# Shaping an antibody against a bacterial YozE SAM-like protein

Our starting design was an antibody Fv whose heavy-chain loops rested on a mostly helical face of the target, a bacterial YozE SAM-like domain-containing protein.

Target sequence: MNFYEWMIGKYYGKDTPRGDLAGDMKHEEEGFPKDGDRQRILDYLDGMFACDECIALFKRCWRDYEKAVPDEGK

Starting design: VH: EVQLVESGGGLVQPGGSLRLSCAASGFSLSYYDTHWVRQAPGKGLEWVAYINSDGDDTSYADSVKGRFTISADTSKNTAYLQMNSLRAEDTAVYYCARENDLSIIEPTIEYWGQGTLVTVSS VL: DIQMTQSPSSLSASVGDRVTITCRASQSVSSDVAWYQQKPGKAPKLLIYSASRLASGVPSRFSGSRSGTDFTLTISSLQPEDFATYYCQQDSSTPLTFGQGTKVEIK

Backbone model:
Amino acid sequence: MNFYEWMIGKYYGKDTPRGDLAGDMKHEEEGFPKDGDRQRILDYLDGMFACDECIALFKRCWRDYEKAVPDEGK
Amino acid sequence: EVQLVESGGGLVQPGGSLRLSCAASGFSLSYYDTHWVRQAPGKGLEWVAYINSDGDDTSYADSVKGRFTISADTSKNTAYLQMNSLRAEDTAVYYCARENDLSIIEPTIEYWGQGTLVTVSS
Amino acid sequence: DIQMTQSPSSLSASVGDRVTITCRASQSVSSDVAWYQQKPGKAPKLLIYSASRLASGVPSRFSGSRSGTDFTLTISSLQPEDFATYYCQQDSSTPLTFGQGTKVEIK
Repeated sequence: MNFYEWMIGKYYGKDTPRGDLAGDMKHEEEGFPKDGDRQRILDYLDGMFACDECIALFKRCWRDYEKAVPDEGK
Repeated sequence: EVQLVESGGGLVQPGGSLRLSCAASGFSLSYYDTHWVRQAPGKGLEWVAYINSDGDDTSYADSVKGRFTISADTSKNTAYLQMNSLRAEDTAVYYCARENDLSIIEPTIEYWGQGTLVTVSS
Repeated sequence: DIQMTQSPSSLSASVGDRVTITCRASQSVSSDVAWYQQKPGKAPKLLIYSASRLASGVPSRFSGSRSGTDFTLTISSLQPEDFATYYCQQDSSTPLTFGQGTKVEIK
């Protein structure tokens, strides 16, 4: 399970900052690097002019993803 | 200024319950993960619990699992630790703590409250 | 659970000495180790994160290093204000775990 699938499955539709991030990811139909590693997604968010707080939230979500879905589950 | 202020500590009998509060100011709990860390008198630090900024992922030390519950109320900018079935070995100063600034990629515990003393004794 | 085995449990040193404290993780934690200083009656203070990165406002005499699962905190020239207890801590996986602490006494 990659980060995109995990994030969408867990947070899409929630009225929270993480839910907002998941919604933004889903609405980026063609552009979001769904198979990207952490750095590629960070580079994408930077190119989209995401705010510092949004980028930091992604970093926390990625940490939670790595705990919940070890390398065998990417 | 980032501040964390714990409250709710006190003397309680074994088997009792206590609820600790961690009032946050200078930042929003909706963007930061929160930890509880305790220290028994004259002993080392022990991590107790974690809640993520969304409030939906929690983790507990094995020593407290099933007895303690971490929660947060973002409308009050306050985190809580509900402690049930207290034991003498739960006697400690309890710190709430926040992770470092969001501009730092690698999260680590940086900001600590003053601590609140919980004494579990007959 | 990951155990962090810290040594020594205490040491005595003179002002100006080089002090080294070590911590061994029971399994790989990558570089996800922090070092804390704690003085009596005070909350811990972050010194080092990510094994070797100096936290803001921490004097440059403090440094950290990693070799595999072995982690080292070094004070290059011990100062009177460095009298404290030091803890390593892994934040690679929950439960987060601390070393037992090293009490540094100035003699």

All structures here were predicted, and all outcomes were computed from them rather than measured. Numbering runs sequentially along each chain, and "heavy" or "light" marks antibody residues.

Let's look at how it sat. Heavy Asp33 in CDR-H1 formed salt bridges with target Arg18 and Arg63. CDR-H2 lay against target Tyr11, Lys14, Thr16 and Asp64. In CDR-H3, heavy Glu99 paired with target Arg60 and Arg63, while heavy Leu102 and Ile105 leaned on the helical stretch from target Glu53 to Arg60. Each variant was compared with the parent sequence, meaning the best design up to that point.

## 1. Heavy Ile105 and light Leu96

Mutating heavy Ile105 to Thr and light Leu96 to Phe gave a variant that ranked better and became the parent sequence. The isoleucine had packed only against target Lys59. Threonine, smaller and polar, also reached target Asp52, Ile55 and Ala56, hydrogen-bonded to Lys59 and made a backbone hydrogen bond with Arg60. In CDR-L3, phenylalanine met target Arg63, where leucine had made no lasting contact. Either mutation could have helped.

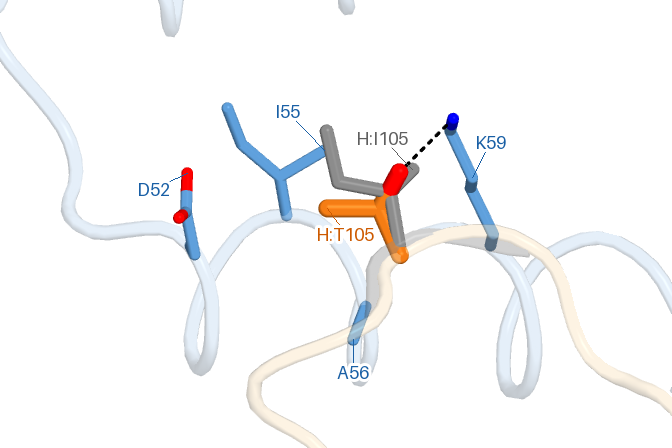
Heavy Ile105 to Thr beside target Asp52, Ile55, Ala56 and Lys59, with the old binder overlaid on the new pose (old side chain gray, new orange, target blue). Here and below, any dashes link polar atoms that lie close in one sampled model; the text goes by what most predictions agree on, which may be fewer bonds.

## 2. Heavy Tyr31 and Thr105

With heavy Tyr31 to Arg and Thr105 to Phe, the design ranked far worse and was dropped. No reliable pose emerged, so we can only infer why. Arginine replaced a ring resting on target Pro17, beside positive Arg18, and phenylalanine may have been too bulky for threonine's niche.

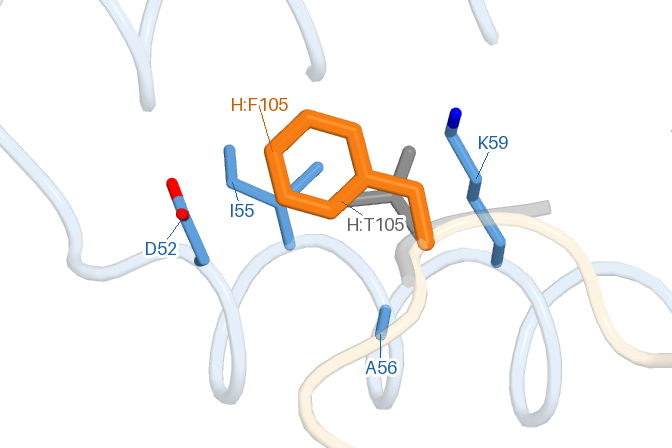
Heavy Thr105 to Phe, with target Asp52, Ile55, Ala56 and Lys59.

## 3. Heavy Ser53

Heavy Ser53 to Arg, in CDR-H2, ranked lower and was not kept. Serine had hydrogen-bonded to target Arg18. Arginine found a salt bridge with target Asp64, but pressed its positive charge against Arg18. The pose moved and heavy Asp33 lost its salt bridges, which probably outweighed the gain.

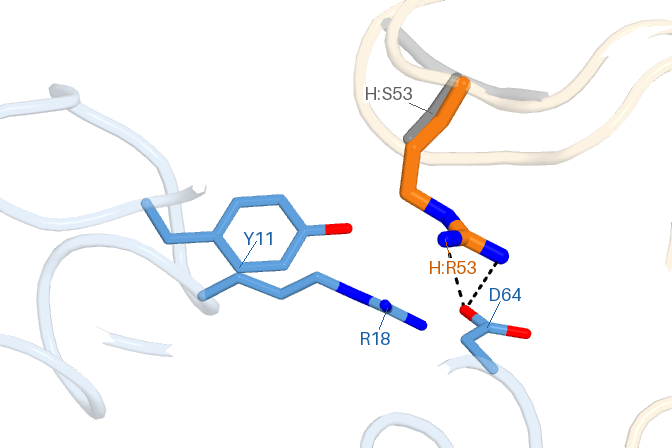
Heavy Ser53 to Arg near target Tyr11, Arg18 and Asp64, with the old binder overlaid on the new pose.

## 4. Heavy Glu99 and Leu102

Together, heavy Glu99 to Ile and Leu102 to Met were expected to reduce affinity sharply, so the parent sequence stood. The complex could not be modelled with confidence. Isoleucine cannot replace glutamate's salt bridges to target Arg60 and Arg63, and methionine may have disturbed the packing on target Glu53, Ala56 and Arg60.

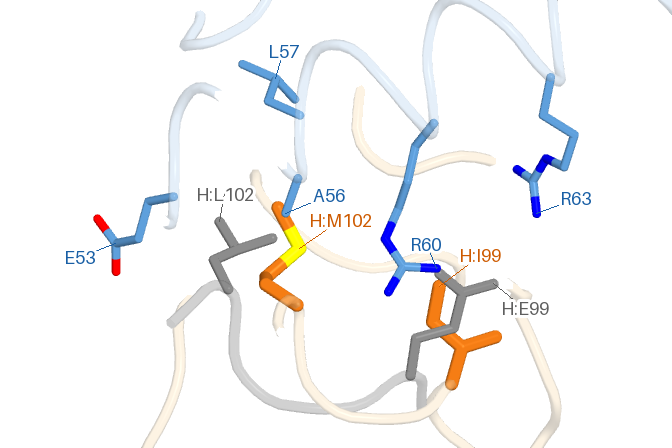
Heavy Leu102 to Met and Glu99 to Ile, with target Glu53, Ala56, Leu57, Arg60 and Arg63.

## 5. Heavy Glu99

The single mutation of heavy Glu99 to Trp ranked worse and was set aside. Again the pose was uncertain. Both replacements at this position removed an acid facing target Arg60 and Arg63, suggesting that the charge mattered, although tryptophan's bulk may also have hurt.

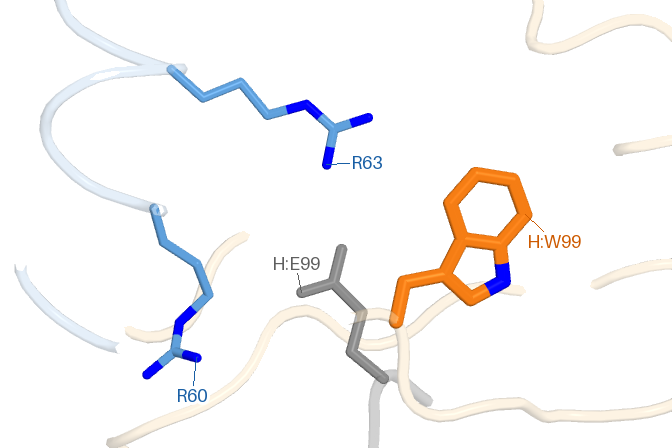
Heavy Glu99 to Trp, with target Arg60 and Arg63.

## 6. Heavy Asp57

Changing heavy Asp57 to Ser, in CDR-H2, produced a variant that ranked far higher and took over as the parent sequence. Aspartate had formed a salt bridge with target Lys67, but it also sat against the negative target Asp64. Serine stayed in touch with Asp64 without that charge. Notice the trade: relieving repulsion was apparently worth more than keeping a salt bridge.

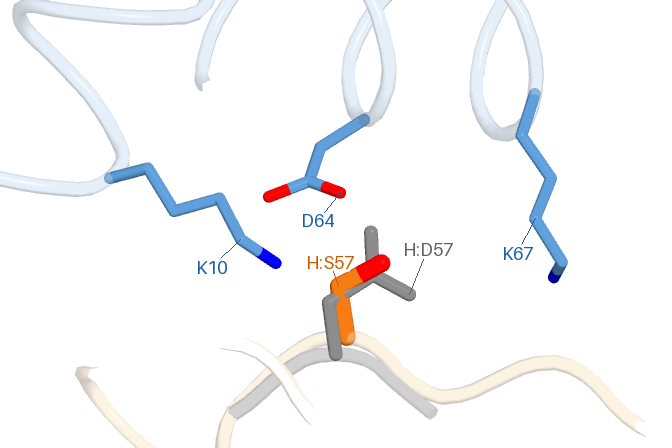
Heavy Asp57 to Ser, with target Lys10, Asp64 and Lys67.

## 7. Heavy Thr105

Heavy Thr105 to Glu ranked far lower and was discarded. Threonine's packing and hydrogen bonds disappeared, and glutamate only grazed target Ala56, Lys59 and Arg60. An acid might look attractive near those basic residues, but this niche also included target Asp52 and Ile55, and it seemed to prefer something compact and neutral.

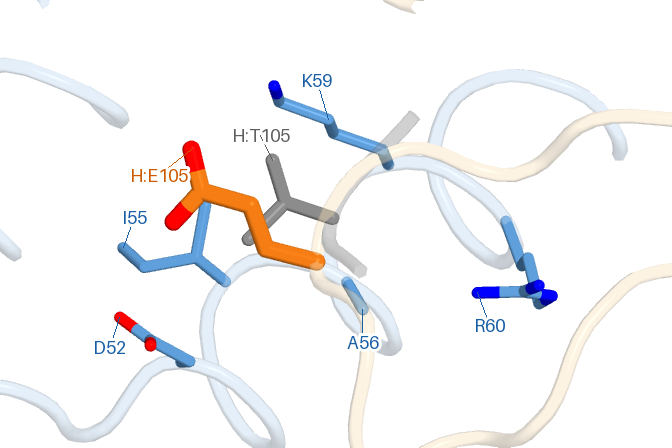
Heavy Thr105 to Glu, with target Asp52, Ile55, Ala56, Lys59 and Arg60.

## 8. Heavy Asp54

Heavy Asp54 to Asn, in CDR-H2, left the ranking about the same, and the parent sequence stayed. The similarly shaped amide kept the packing on target Tyr11, Thr16 and Arg18 and the hydrogen bond to Thr16. Salt bridges to target Lys14 and Arg18 were lost, so shape probably mattered more here than charge.

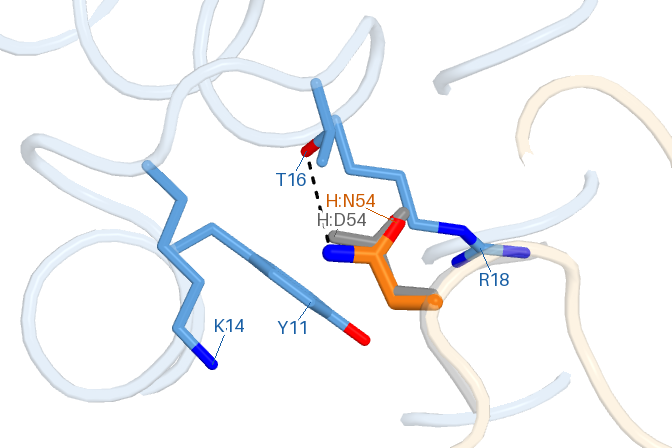
Heavy Asp54 to Asn, with target Tyr11, Lys14, Thr16 and Arg18.

## 9. Heavy Leu102, Ile104 and Thr105, and light Phe96

This variant combined heavy Leu102 to Asn, Ile104 to Asp and Thr105 to Glu with light Phe96 to Gln. It ranked worse and went no further. Heavy positions 102 and 105 gave up their packing along the target helix, and light position 96 let go of target Arg63. Heavy position 104 was marginal before and after. Lost packing is a plausible cause, but no single mutation can be blamed.

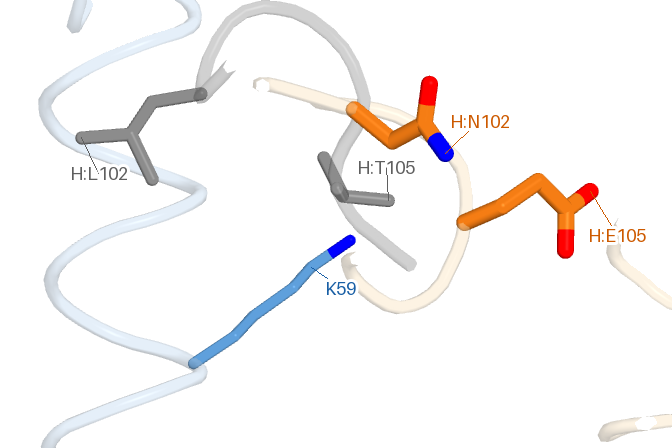
Heavy Thr105 to Glu and Leu102 to Asn near target Lys59, with the old binder overlaid on the new pose.

## 10. Heavy Asp33 and Thr58

Pairing heavy Asp33 to Asn with Thr58 to Pro was expected to reduce affinity greatly, and neither was retained. The neutral asparagine lost the salt bridges to target Arg18 and Arg63, while proline lost a backbone hydrogen bond to target Lys67. Charge may have mattered more here than at heavy position 54, though proline's rigid backbone could also explain the drop.

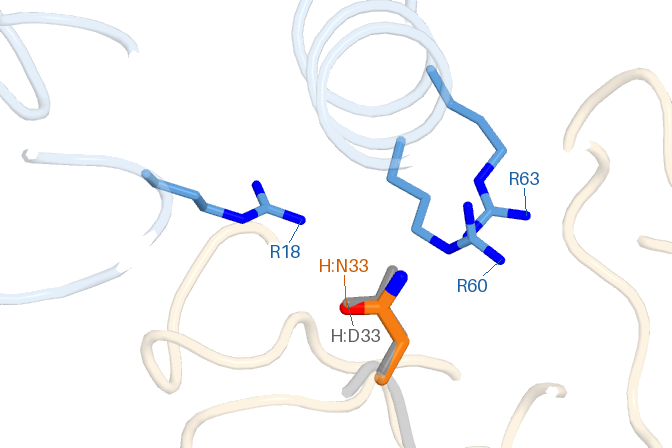
Heavy Asp33 to Asn, with target Arg18, Arg60 and Arg63.

## 11. Heavy Asp54 and Glu106, and light Asp32 and Ser92

Here heavy Asp54 to Asn and Glu106 to Thr came with light Asp32 to Glu and Ser92 to Tyr. The variant ranked higher, and all four mutations entered the parent sequence. Neither light position had held a steady contact before. Now the longer light Glu32, in CDR-L1, formed salt bridges with target Arg38 and Lys59, and light Tyr92, in CDR-L3, lay against Arg38. Heavy position 106 exchanged its salt bridge with target Lys59 for a hydrogen bond. Heavy Asn54 behaved as it had alone, so the gain probably arose among the other three.

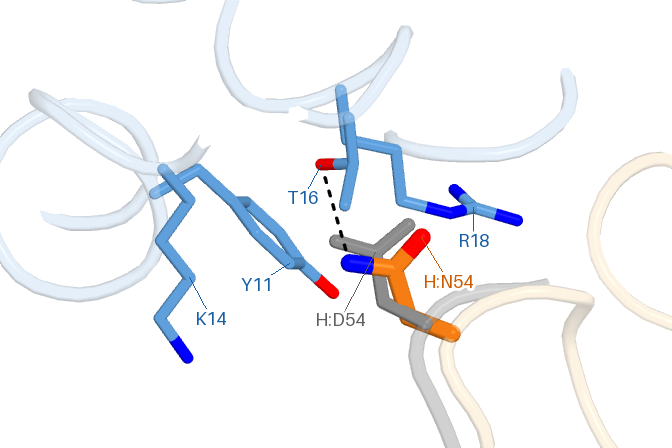
Heavy Asp54 to Asn, beside target Tyr11, Lys14, Thr16 and Arg18.

## 12. Heavy Asp33 and Leu102, and light Glu32 and Tyr92

A variant carrying heavy Asp33 to Tyr and Leu102 to Phe, plus light Glu32 to His and Tyr92 to Asp, ranked far worse and was rejected. It gave no dependable pose to inspect. Removing the acids that had paired with target Arg18, Arg63, Arg38 and Lys59 is one possible reason, and altered packing at target Glu53 and Arg38 is another.

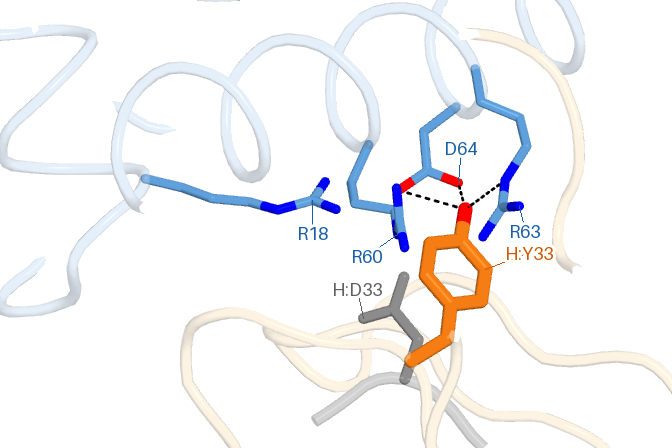
Heavy Asp33 to Tyr, with target Arg18, Arg60, Arg63 and Asp64.

## 13. Heavy Asp33 and Ser53

After heavy Asp33 to Glu and Ser53 to Ile, the design ranked far lower, leaving the parent sequence in place. Glutamate kept the charge but switched partners, from target Arg18 and Arg63 to Arg60. Isoleucine lost serine's faint contact with target Arg18, and neighbouring heavy Asn54 came away from target Thr16. The acid's length, the added bulk in CDR-H2, or both may have been responsible.

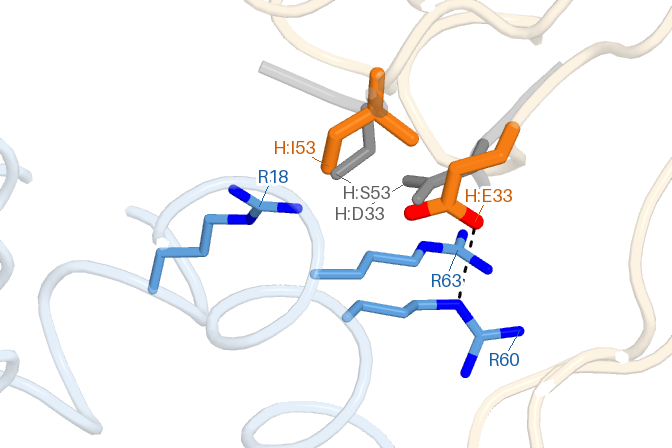
Heavy Asp33 to Glu and Ser53 to Ile, with target Arg18, Arg60 and Arg63.

## 14. Light Arg53

Light Arg53 to Lys ranked about level with the parent sequence and was not adopted. Neither side chain at this CDR-L2 position engaged the target steadily, which likely explains the result.

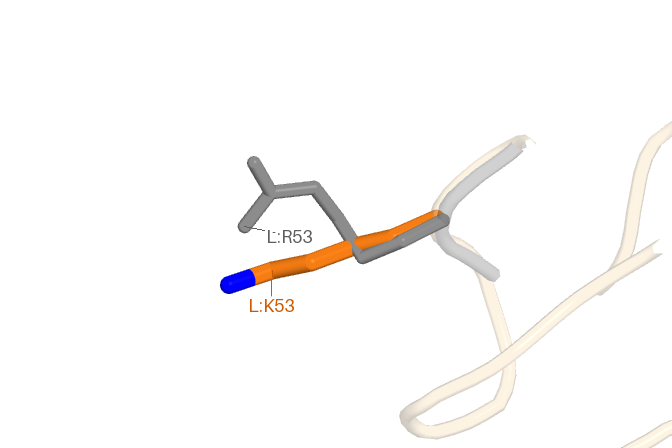
Light Arg53 to Lys, with no target residue near enough to show.

## 15. Light Ala55

With light Ala55 to Gln, also in CDR-L2, predicted affinity was essentially unchanged, and the parent sequence remained. The longer glutamine, like alanine, found no lasting partner on the target.

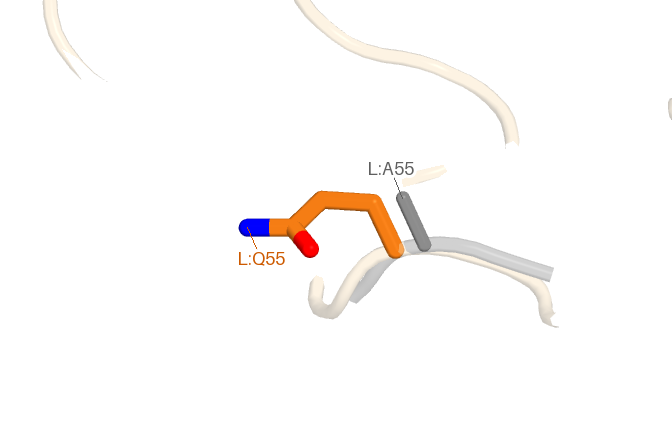
Light Ala55 to Gln, with no target residue close enough to appear.

## 16. Heavy Tyr31, Ser53, Asp56 and Ser103

The combination of heavy Tyr31 to Phe, Ser53 to Val, Asp56 to Gly and Ser103 to Asn ranked far worse and was not carried forward. Contacts at heavy positions 31 and 103 hardly changed. Glycine, however, lost aspartate's packing on target Lys10 and Tyr11 and its hydrogen bond to Tyr11, while valine no longer brushed target Arg18. A loosened CDR-H2 may have outweighed new hydrogen bonding between light Thr94 and target Lys67.

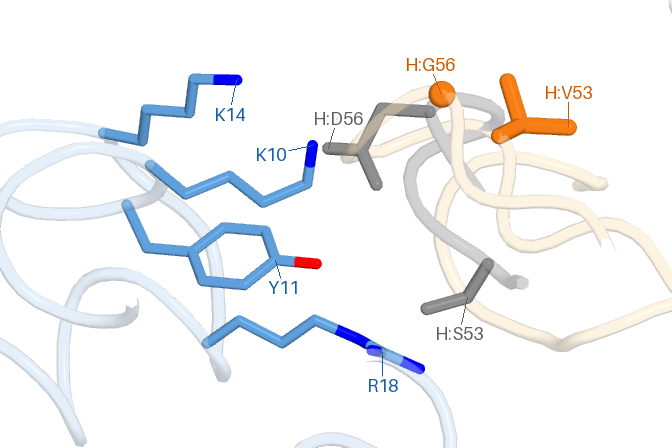
Heavy Asp56 to Gly and Ser53 to Val, with target Lys10, Tyr11, Lys14 and Arg18.

## What this target wants from a binder

The best design was variant 11, which ranked far better than the start and had a confidently predicted interface. It carried heavy Asn54, Ser57, Thr105 and Thr106, with light Glu32, Tyr92 and Phe96.

Final design: VH: EVQLVESGGGLVQPGGSLRLSCAASGFSLSYYDTHWVRQAPGKGLEWVAYINSNGDSTSYADSVKGRFTISADTSKNTAYLQMNSLRAEDTAVYYCARENDLSITTPTIEYWGQGTLVTVSS VL: DIQMTQSPSSLSASVGDRVTITCRASQSVSSEVAWYQQKPGKAPKLLIYSASRLASGVPSRFSGSRSGTDFTLTISSLQPEDFATYYCQQDYSTPFTFGQGTKVEIK

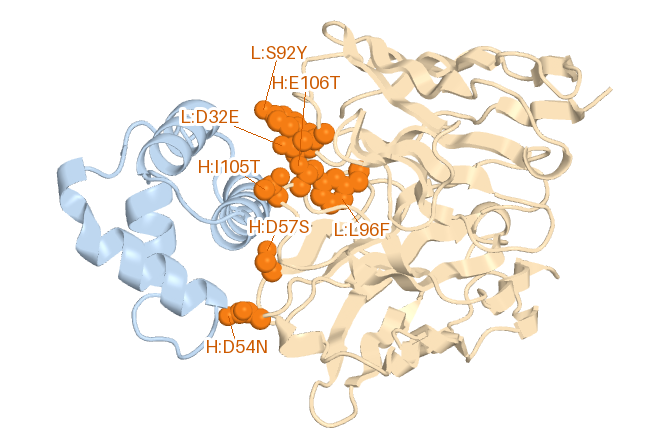
The whole final complex, with the target pale blue, the binder pale orange and side chains that differ from the start as orange spheres.

So what should we take away? The predictions favored well-placed acids: heavy Asp33 and Glu99 facing target Arg18, Arg60 and Arg63, and light Glu32 facing target Arg38 and Lys59. They favored small, neutral, polar side chains at heavy position 57, beside target Asp64, and at heavy position 105, against the helix.

Around these, the best model kept heavy Asn52 and Asp56 hydrogen-bonded to target Tyr11, and heavy Leu102 packed on target Glu53. It also laid aromatic light Tyr92 and Phe96 against target arginines, though neither was tested alone. Heavy position 54 accepted either Asp or Asn.

The predictions disfavored variants that replaced heavy Asp33 or Glu99, enlarged heavy Ser53, stripped the side chain from heavy Asp56, or put bulk or charge at heavy position 105. And although this surface is rich in basic residues, they argued against placing an acid next to target Asp64.